The target is the effector component of toluene-4-monooxygenase from Ectopseudomonas mendocina. The site addressed here consists mainly of strands and loops, with a small helical contribution, and the binder is an antibody Fv.

Target sequence: STLADQALHNNNVGPIIRAGDLVEPVIETAEIDNPGKEITVEDRRAYVRIAAEGELILTRKTLEEQLGRPFNMQELEINLASFAGQIQADEDQIRFYFDKTM

Starting design: VH: QVQLQQSGPRLVRPSQTLSLTCAISGDSSSGNANSWSWIRQSPSRGLEWLGRTFSGFPGNNDYAVSVKSRITVNPDTSRNQFTLQLNSVTPEDTALYYCARRGNEEPNLPDDVFAYWGQGTLVTVSS VL: QSALTQPASVSGSPGQSITISCTGTSSDVGYDPLVNWYQQHPDKAPKVLLYEDSNRPSGVSSRFSGSKSGNTASLTISGLQAEDQADYHCSSLDSNALAVFGGGTKLTVL

Folding the sequences together gives this model.
């Protein structure tokens, strides 16, 4: 149906992370920082797409907990191969979103 | 109604630096992080992505392996522009050069999908 | 870096359906990219037709459809029209997560 087809043109947003040591901590952080949301993970070998509907937040605090070390959000930014949606970022978090209004 | 307007020289001598500028206008979502790329086109190689910068993440640049040692892409946010510098050019660098930006307004396109393109600049490298 | 192989040319008559292929030519081990498609008319910049294998942006005709099987993505144009005569390019991310384009396919409408 047309309604089901429109739902497949989804609002999934999130980072595309280069393969490496950040992938698993980012996935875990996405799950913790976005309670009640389904986090999808698409492993494309050289990179991994991590996404949620509408909004996905990654906080520095949770990333540090998952990595077991201090973490600078710029380290995440350097490891972004790509992303879906729009980004708001500061020293404490990065937010991926799809903004229908402004 | 985002528009990308390119400028720069069309003739460059071998061993010199090719420099192009891409100016952005009509972007009602300016200020959001975006991916800005340079892509060139030649009959022998078709379309060839050269490199990119993120306007919101200074220092997060990627470059194609084939040009990585010679290329720099720099944002100039104060002028709503970004630039390409390609050093030590040879006749093999003769091509139609495009700047490009992903679309993230409507539709919400992924970063690796180039929704907006400049008009193209044919650069000839010859002695 | 991986290359995407496209046929150099394809032709069809108005009303027919045609398919353009885009095949990964480098090692596929550890590599499974999503494929995007662009249409380019003479003297114009490319325009997005499809993204992530099969998704159509707003304003792209449903005559354009995409699929992928193994290493090969396919663009299908149904109900071929004269204005479909153009160059068609596929693209994806390579094994280093860097953008790469196929060699392009010239479609001639007879």
């Amino acid at each position: 149906s047309t309604l089901a087809d429109q739902a497949l043109h989804n609002n999934n947003v999130g980072p595309i992370i280069r393969a490496g040591d950040l992938v698993e901590p980012v996935i875990e952080t996405a799950e913790i920082d976005n309670p009640g949301k389904e986090i999808t993970v698409e492993d494309r070998r050289a990179y991994v797409r991590i996404a949620a509907e509408g909004e996905l937040i990654l906080t520095r605090k949770t990333l540090e907990e998952q990595l077991g070390r201090p973490f600078n959000m710029q380290e995440l930014e350097i490891n972004l191969a790509s992303f879906a949606g729009q980004i708001q970022a500061d020293e404490d978090q990065i937010r991926f979103y799809f903004d229908k209004t402004m | 109604q985002v528009q990308l307007q390119q400028s720069g020289p069309r003739l460059v001598r071998p061993s010199q630096t090719l420099s192009l500028t891409c100016a952005i206008s009509g972007d009602s979502s300016s200020g959001n992080a975006n991916s800005w790329s340079w892509i060139r086109q030649s009959p022998s190689r078709g379309l060839e992505w050269l490199g990119r910068t993120f306007s919101g993440f200074p220092g997060n640049n990627d470059y194609a392996v084939s040009v990585k040692s010679r290329i720099t892409v720099n944002p100039d946010t104060s002028r709503n522009q970004f630039t390409l510098q390609l050093n030590s050019v040879t006749p093999e660098d003769t091509a139609l050069y495009y700047c490009a930006r992903r679309g993230n307004e409507e539709p919400n396109l992924p970063d690796d999908v180039f929704a907006y393109w400049g008009q193209g600049t044919l650069v000839t490298v010859s002695s | 870096q991986s290359a995407l192989t496209q046929p150099a040319s394809v032709s069809g008559s108005p009303g027919q359906s045609i398919t353009i292929s885009c095949t990964g030519t480098s090692s596929d081990v550890g590599y499974d990219p999503l494929v995007n498609w662009y249409q380019q008319h003479p003297d114009k910049a490319p325009k997005v037709l499809l993204y992530e294998d099969s998704n159509r942006p707003s304003g792209v005709s449903s005559r354009f459809s995409g699929s992928k099987s193994g290493n090969t993505a396919s663009l299908t144009i149904s109900g071929l029209q004269a204005e479909d005569q153009a160059d068609y390019h596929c693209s994806s991310l390579d094994s280093n997560a860097l953008a790469v384009f196929g060699g392009g396919t010239k479609l001639t409408v007879l």

Every structure and every effect on binding described here is computed, not measured. Numbering is sequential along each chain and follows no antibody scheme. Binder residues carry the prefix VH or VL, and unprefixed residues belong to the target. Each trial is compared with the baseline, the best design up to that point.

## Trial 1: VH F54W, VL Y31Q, VL A97I

In this binder, VH F54W with VL Y31Q and VL A97I is predicted to leave binding essentially unaltered. VH W54 rests on F83 as the phenylalanine does, and VL Q31 stays peripheral. VL I97 extends the alanine's contact with Y47 to R18, A46 and A81. However, the binder shifts and loses hydrogen bonds to the backbone of E77 and A81, which may cancel the added packing. The starting design remains the baseline.

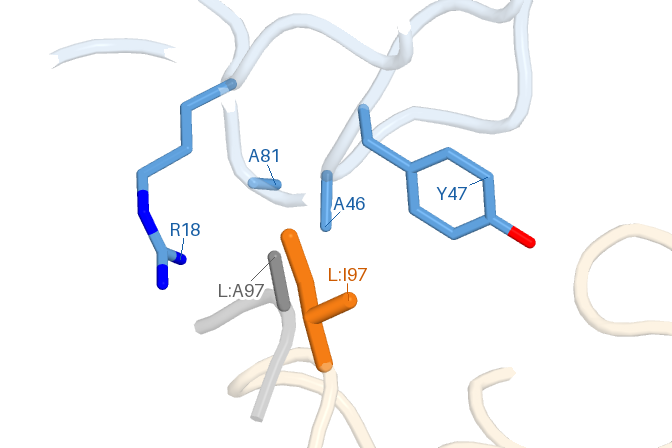
VL A97I beside R18, A46, Y47 and A81, with the old side chain gray, the new one orange and target residues blue. Throughout, dashed lines are the polar contacts of just the one model drawn; some don't hold up in repeat predictions, and the text doesn't count them.

## Trial 2: VH N108G, VH D112H, VL P33Q

For binding to the target, combining VH N108G, VH D112H and VL P33Q is predicted to be strongly beneficial. In CDR-H3, VH N108 contacts G85 and F98, whereas the glycine hydrogen-bonds through its backbone to N10 and R49, perhaps because it lets the loop approach more closely. VH H112 turns a marginal contact with S82 into packing and hydrogen bonding. VL Q33 bonds to the R44 backbone and lies against Y47, which the proline only grazes. No single change can be credited, and all three enter the baseline.

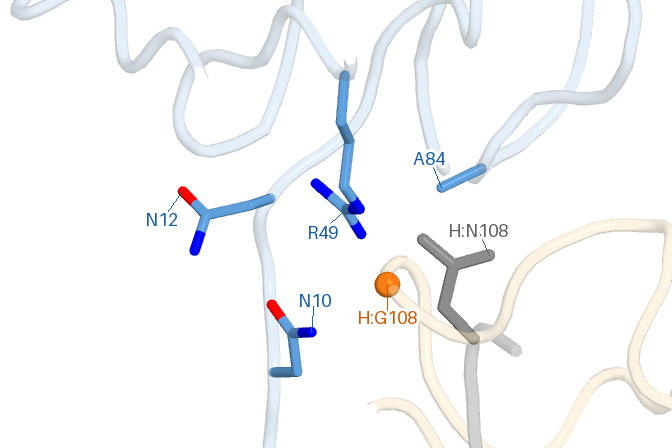
VH N108G with N10, N12, R49 and A84, the old binder superimposed on the new pose.

## Trial 3: VH G108P, VL L34E

VH G108P with VL L34E is likely, relative to the baseline, to be highly detrimental to binding. The proline packs against N10, N11, V13 and F98 but lacks the glycine's hydrogen bonds, consistent with its rigid ring and missing amide hydrogen. VL E34 forms salt bridges with R44 and R49, yet approaches the similarly charged E42 and loses the leucine's backbone bond to Y47. Either change could be responsible, and neither is kept.

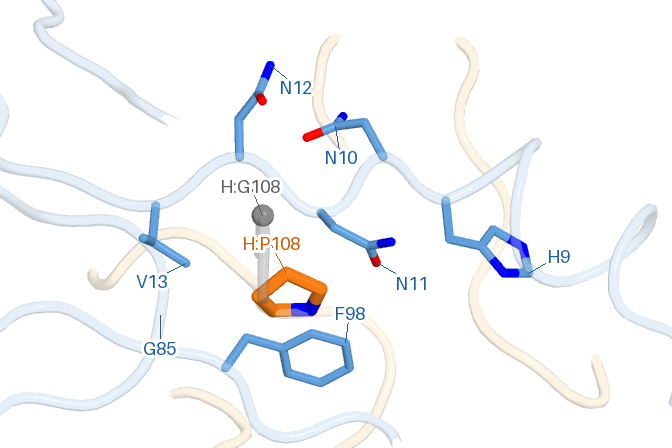
VH G108P with N10, N11, V13 and F98, the old binder superimposed on the new pose.

## Trial 4: VH F57Y, VH P110L

What VH F57Y and VH P110L produce is much weaker predicted binding. The tyrosine adds hydrogen bonds to the backbone of M73 and E77, and the leucine packs against I16 and A84, which the proline scarcely reaches. Meanwhile, VH N32 loses its bonds to the backbone of I87 and A89, and VH R52 its bond to L80. The larger side chains may gain locally at their neighbours' expense, and the baseline stands.

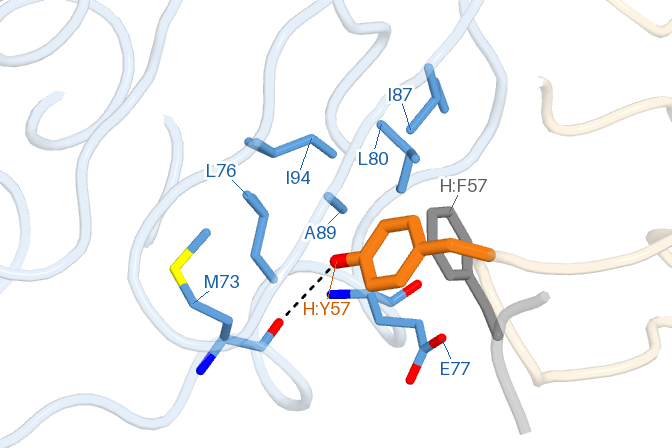
VH F57Y among M73, E77, I87, A89 and I94.

## Trial 5: VL Y31E, VL E52W, VL R56F

In this binder, VL Y31E, VL E52W and VL R56F together reduce predicted binding. VL E31 replaces packing against R45 with a salt bridge, and the contact at VL position 56 moves from L8 to H9 and M102. VL W52 gives up the glutamate's salt bridge with R49 and finds no lasting partner, while the binder shifts. That lost charge pair is a plausible cause, though it is not isolated. The changes are discarded.

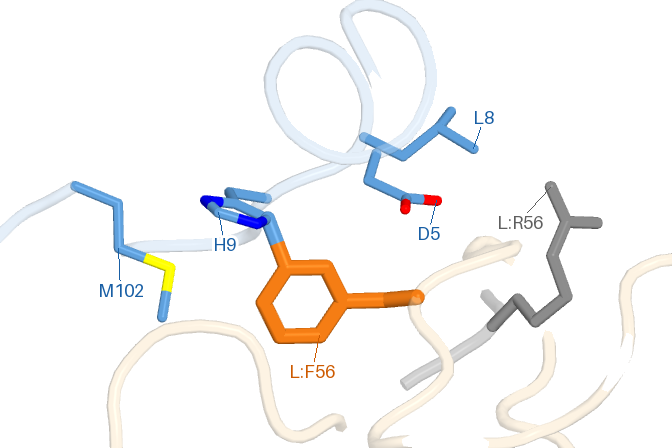
VL R56F near D5, L8, H9 and M102.

## Trial 6: VH E105R, VH D111S

For binding to the target, VH E105R with VH D111S is computed to be slightly beneficial. The serine preserves the aspartate's backbone hydrogen bonds with S82 and F83 and adds side-chain bonds to S82 and the F83 backbone. A small hydroxyl may suit this strand better than a carboxylate, which is costly to bury. VH R105 merely brushes F98, where the glutamate has no stable contact. Both changes are carried forward.

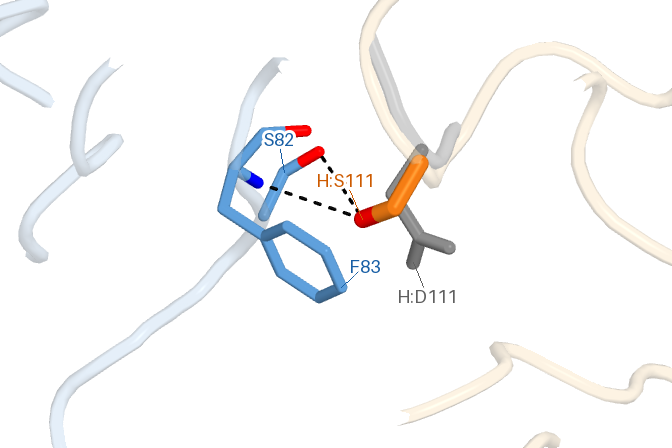
VH D111S beside S82 and F83.

## Trial 7: VH G31K, VH N32R, VL Y31E

The set VH G31K, VH N32R and VL Y31E is likely detrimental to binding, relative to the baseline. VH R32 exchanges the asparagine's contact with Q86 for packing against I87 and Q88 and a bond to the I87 backbone. Neither VH K31 nor VL E31 engages the target consistently. Elsewhere, VH F57 leaves L80 and VH G108 loses its bond to R49, which may outweigh the arginine's gains. The baseline is retained.

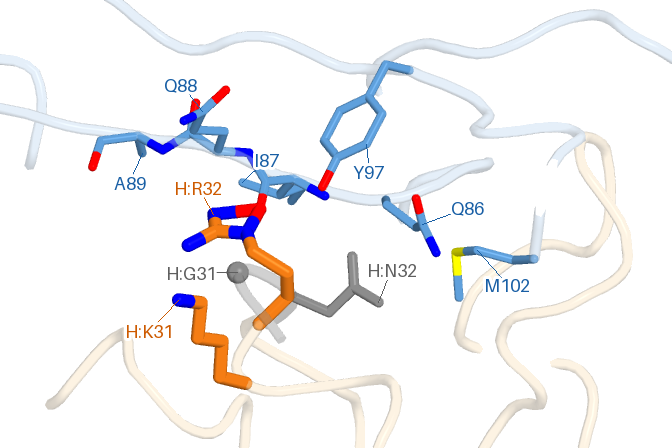
VH N32R and VH G31K near Q86, I87, Q88 and Y97.

## Trial 8: VH A33V, VL Y31E, VL N96R

What VH A33V, VL Y31E and VL N96R produce is tighter predicted binding. The valine packs against F83 and I87, a hydrophobic patch that alanine hardly reaches. VL E31 gives up the tyrosine's contact with R45, and VL R96, like the asparagine, only skims R18. The contacts thus suggest the valine as the source of the gain, although it is not tested alone. All three changes join the baseline.

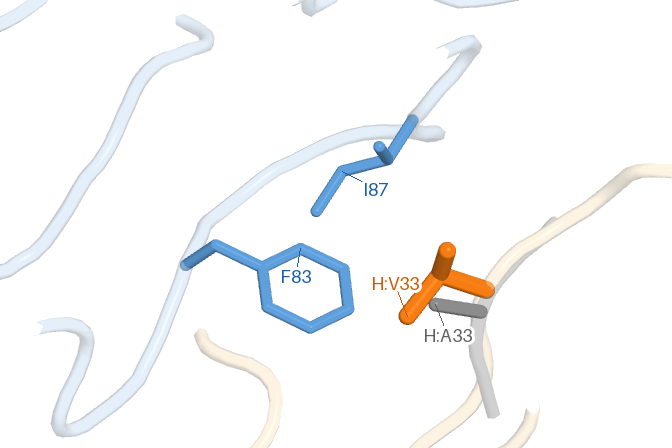
VH A33V beside F83 and I87.

## Trial 9: VH N60L, VH P107M

In this binder, VH N60L with VH P107M sharply reduces predicted binding. The variant cannot be placed reliably on the target, so only the old contacts are informative. VH N60 hydrogen-bonds to the backbone of E77 and L80, which a leucine side chain cannot do. VH P107 lies against N11 and F98 and pairs its backbone with G85, an arrangement that may depend on proline's rigidity. Neither change is kept.

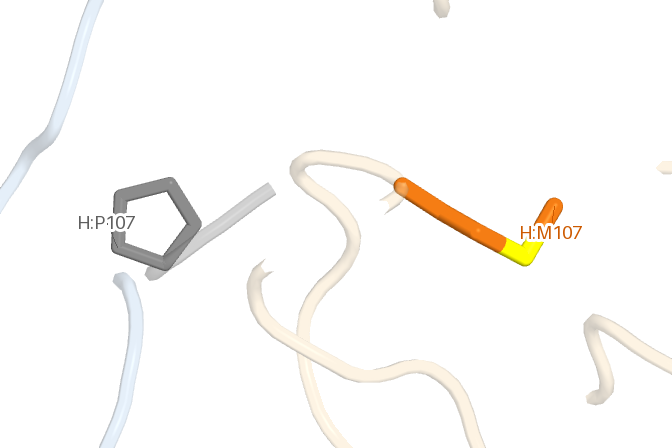
VH P107M, with the old binder superimposed on the new pose and no target residue near enough to draw.

## Trial 10: VH F57H, VH R102L, VL L93F

For binding to the target, the combination of VH F57H, VH R102L and VL L93F is predicted to be strongly detrimental. The more polar histidine hydrogen-bonds to E77 but abandons the phenylalanine's hydrophobic partners L80, I87, A89 and I94. VH L102 loses the arginine's bond to the G85 backbone, and VL F93 makes less contact with Y47 than leucine does. Each change removes an interaction and the binder shifts, so the cost may be shared. The baseline stands.

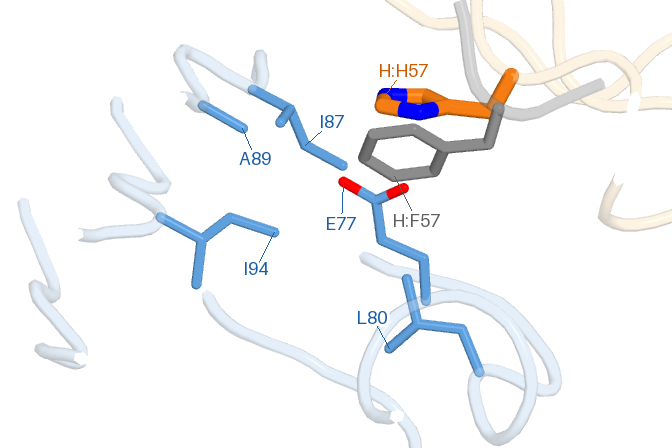
VH F57H with E77, L80, I87, A89 and I94.

## Trial 11: VH E106I, VL E31D, VL Q33I

VH E106I with VL E31D and VL Q33I is likely, relative to the baseline, to be about neutral for binding. VH I106 gains packing against N10, and VL D31, unlike the glutamate, forms a salt bridge with R45 and a backbone bond with R44. VL I33, however, loses the glutamine's bond to R44 and most of its contact with Y47. Gains and losses appear to balance, and the changes are not adopted.

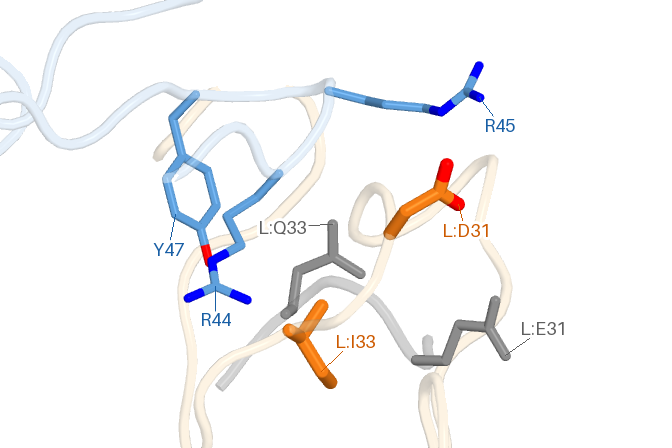
VL Q33I and VL E31D beside R44, R45 and Y47.

## Trial 12: VH N32Y, VH P107V, VL Q33L

What VH N32Y, VH P107V and VL Q33L produce is far weaker modelled binding. The complex is too uncertain for new contacts to be read. In the baseline, VH N32 bonds to Y97, VH P107 meets N11, G85 and F98, and VL Q33 bonds to the R44 backbone. Replacing VH P107 also accompanies an uncertain complex in trial 9, which implicates the proline without isolating it. The baseline is unchanged.

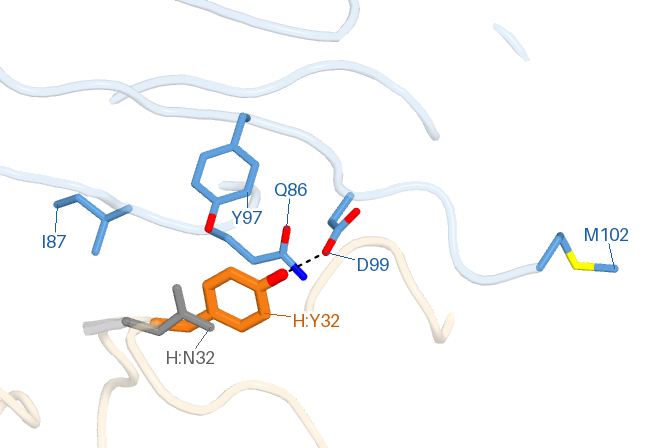
VH N32Y with Q86, I87, Y97, D99 and M102.

## Trial 13: VH V33A, VH S111D

In this binder, the reversions VH V33A and VH S111D greatly reduce predicted binding. The alanine still reaches F83 and I87, but the binder has shifted. The aspartate gains a salt bridge with R49 while losing the serine's backbone bonds with S82 and F83, and VH F54, VH F57 and VH P107 each lose some packing. Valine and serine may therefore help seat the interface, although the contacts do not fully explain so large a loss from residues tolerated earlier. Both reversions are rejected.

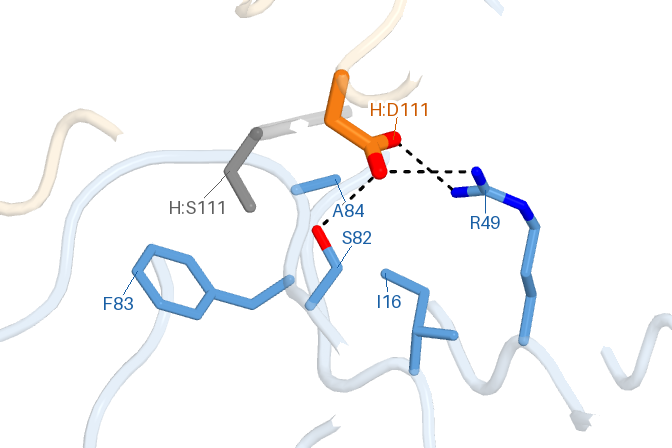
VH S111D with I16, R49, S82, F83 and A84.

## Trial 14: VH N34F, VH G59W, VH E106I

For binding to the target, VH N34F with VH G59W and VH E106I is expected to be highly detrimental. VH position 34 stays out of stable contact, and VH position 106 still only grazes F98. The tryptophan covers Q74, E77 and I78, where glycine just brushes I78, but the binder moves: VH F54 and VH F57 leave L80, and VH F57 also leaves I87. The added bulk may displace these aromatic residues. None of the changes is kept.

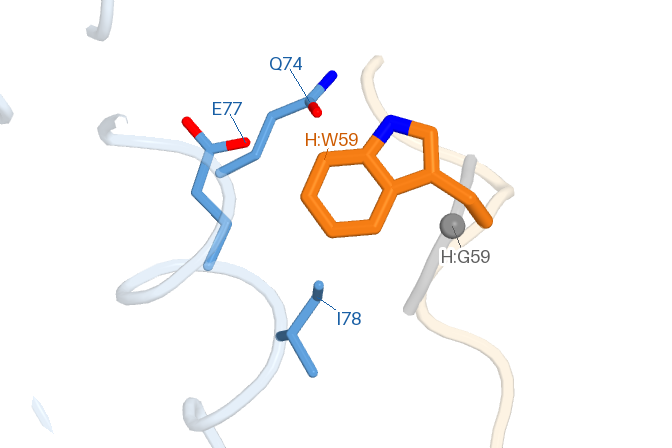
VH G59W beside Q74, E77 and I78.

## The resulting design and the target's preferences

The best design overall is that of trial 8, with a confidently modelled interface and far better predicted binding than the start. It carries A33V, E105R, N108G, D111S and D112H in VH, and Y31E, P33Q and N96R in VL.

Final design: VH: QVQLQQSGPRLVRPSQTLSLTCAISGDSSSGNVNSWSWIRQSPSRGLEWLGRTFSGFPGNNDYAVSVKSRITVNPDTSRNQFTLQLNSVTPEDTALYYCARRGNREPGLPSHVFAYWGQGTLVTVSS VL: QSALTQPASVSGSPGQSITISCTGTSSDVGEDQLVNWYQQHPDKAPKVLLYEDSNRPSGVSSRFSGSKSGNTASLTISGLQAEDQADYHCSSLDSRALAVFGGGTKLTVL

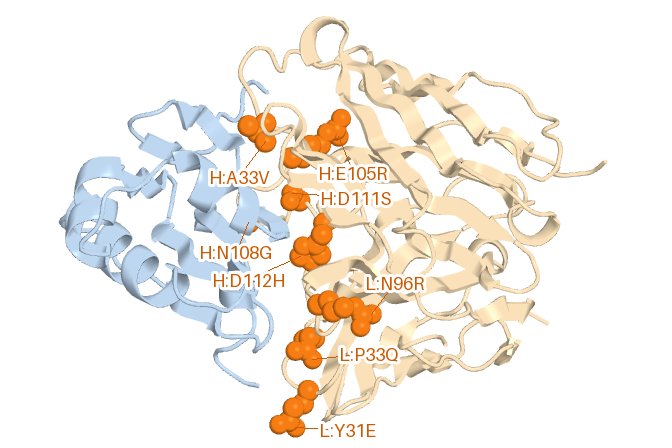
The final complex, with the target pale blue, the binder pale orange and side chains that differ from the start as orange spheres.

The predictions favor a CDR-H3 that hydrogen-bonds closely along the target from S82 to G85. The preferred loop has arginine at VH 102, proline and glycine at VH 107 and 108, a small hydroxyl at VH 111 and histidine at VH 112. Beside it, the hydrophobic surface of L80, F83, I87, A89 and I94 is best covered by valine at VH 33 and phenylalanines at VH 54 and 57, with the amide of VH N60 bonding to nearby backbone. The target's R18, R45 and R49 are met by the acidic VH D62, VL D32 and VL E52, respectively, while VL Q33 and VL L93 rest against Y47.

Because the changes come in groups, what to avoid is an inference. The predictions disfavor replacing the proline and glycine pair, placing more polar rings at VH 57, adding bulk at VH 59, and exchanging the polar contacts of VH N60, VH R102 or VL E52 for hydrophobic side chains. New local contacts tend not to improve predicted binding when they come at the cost of established backbone hydrogen bonds and hydrophobic packing.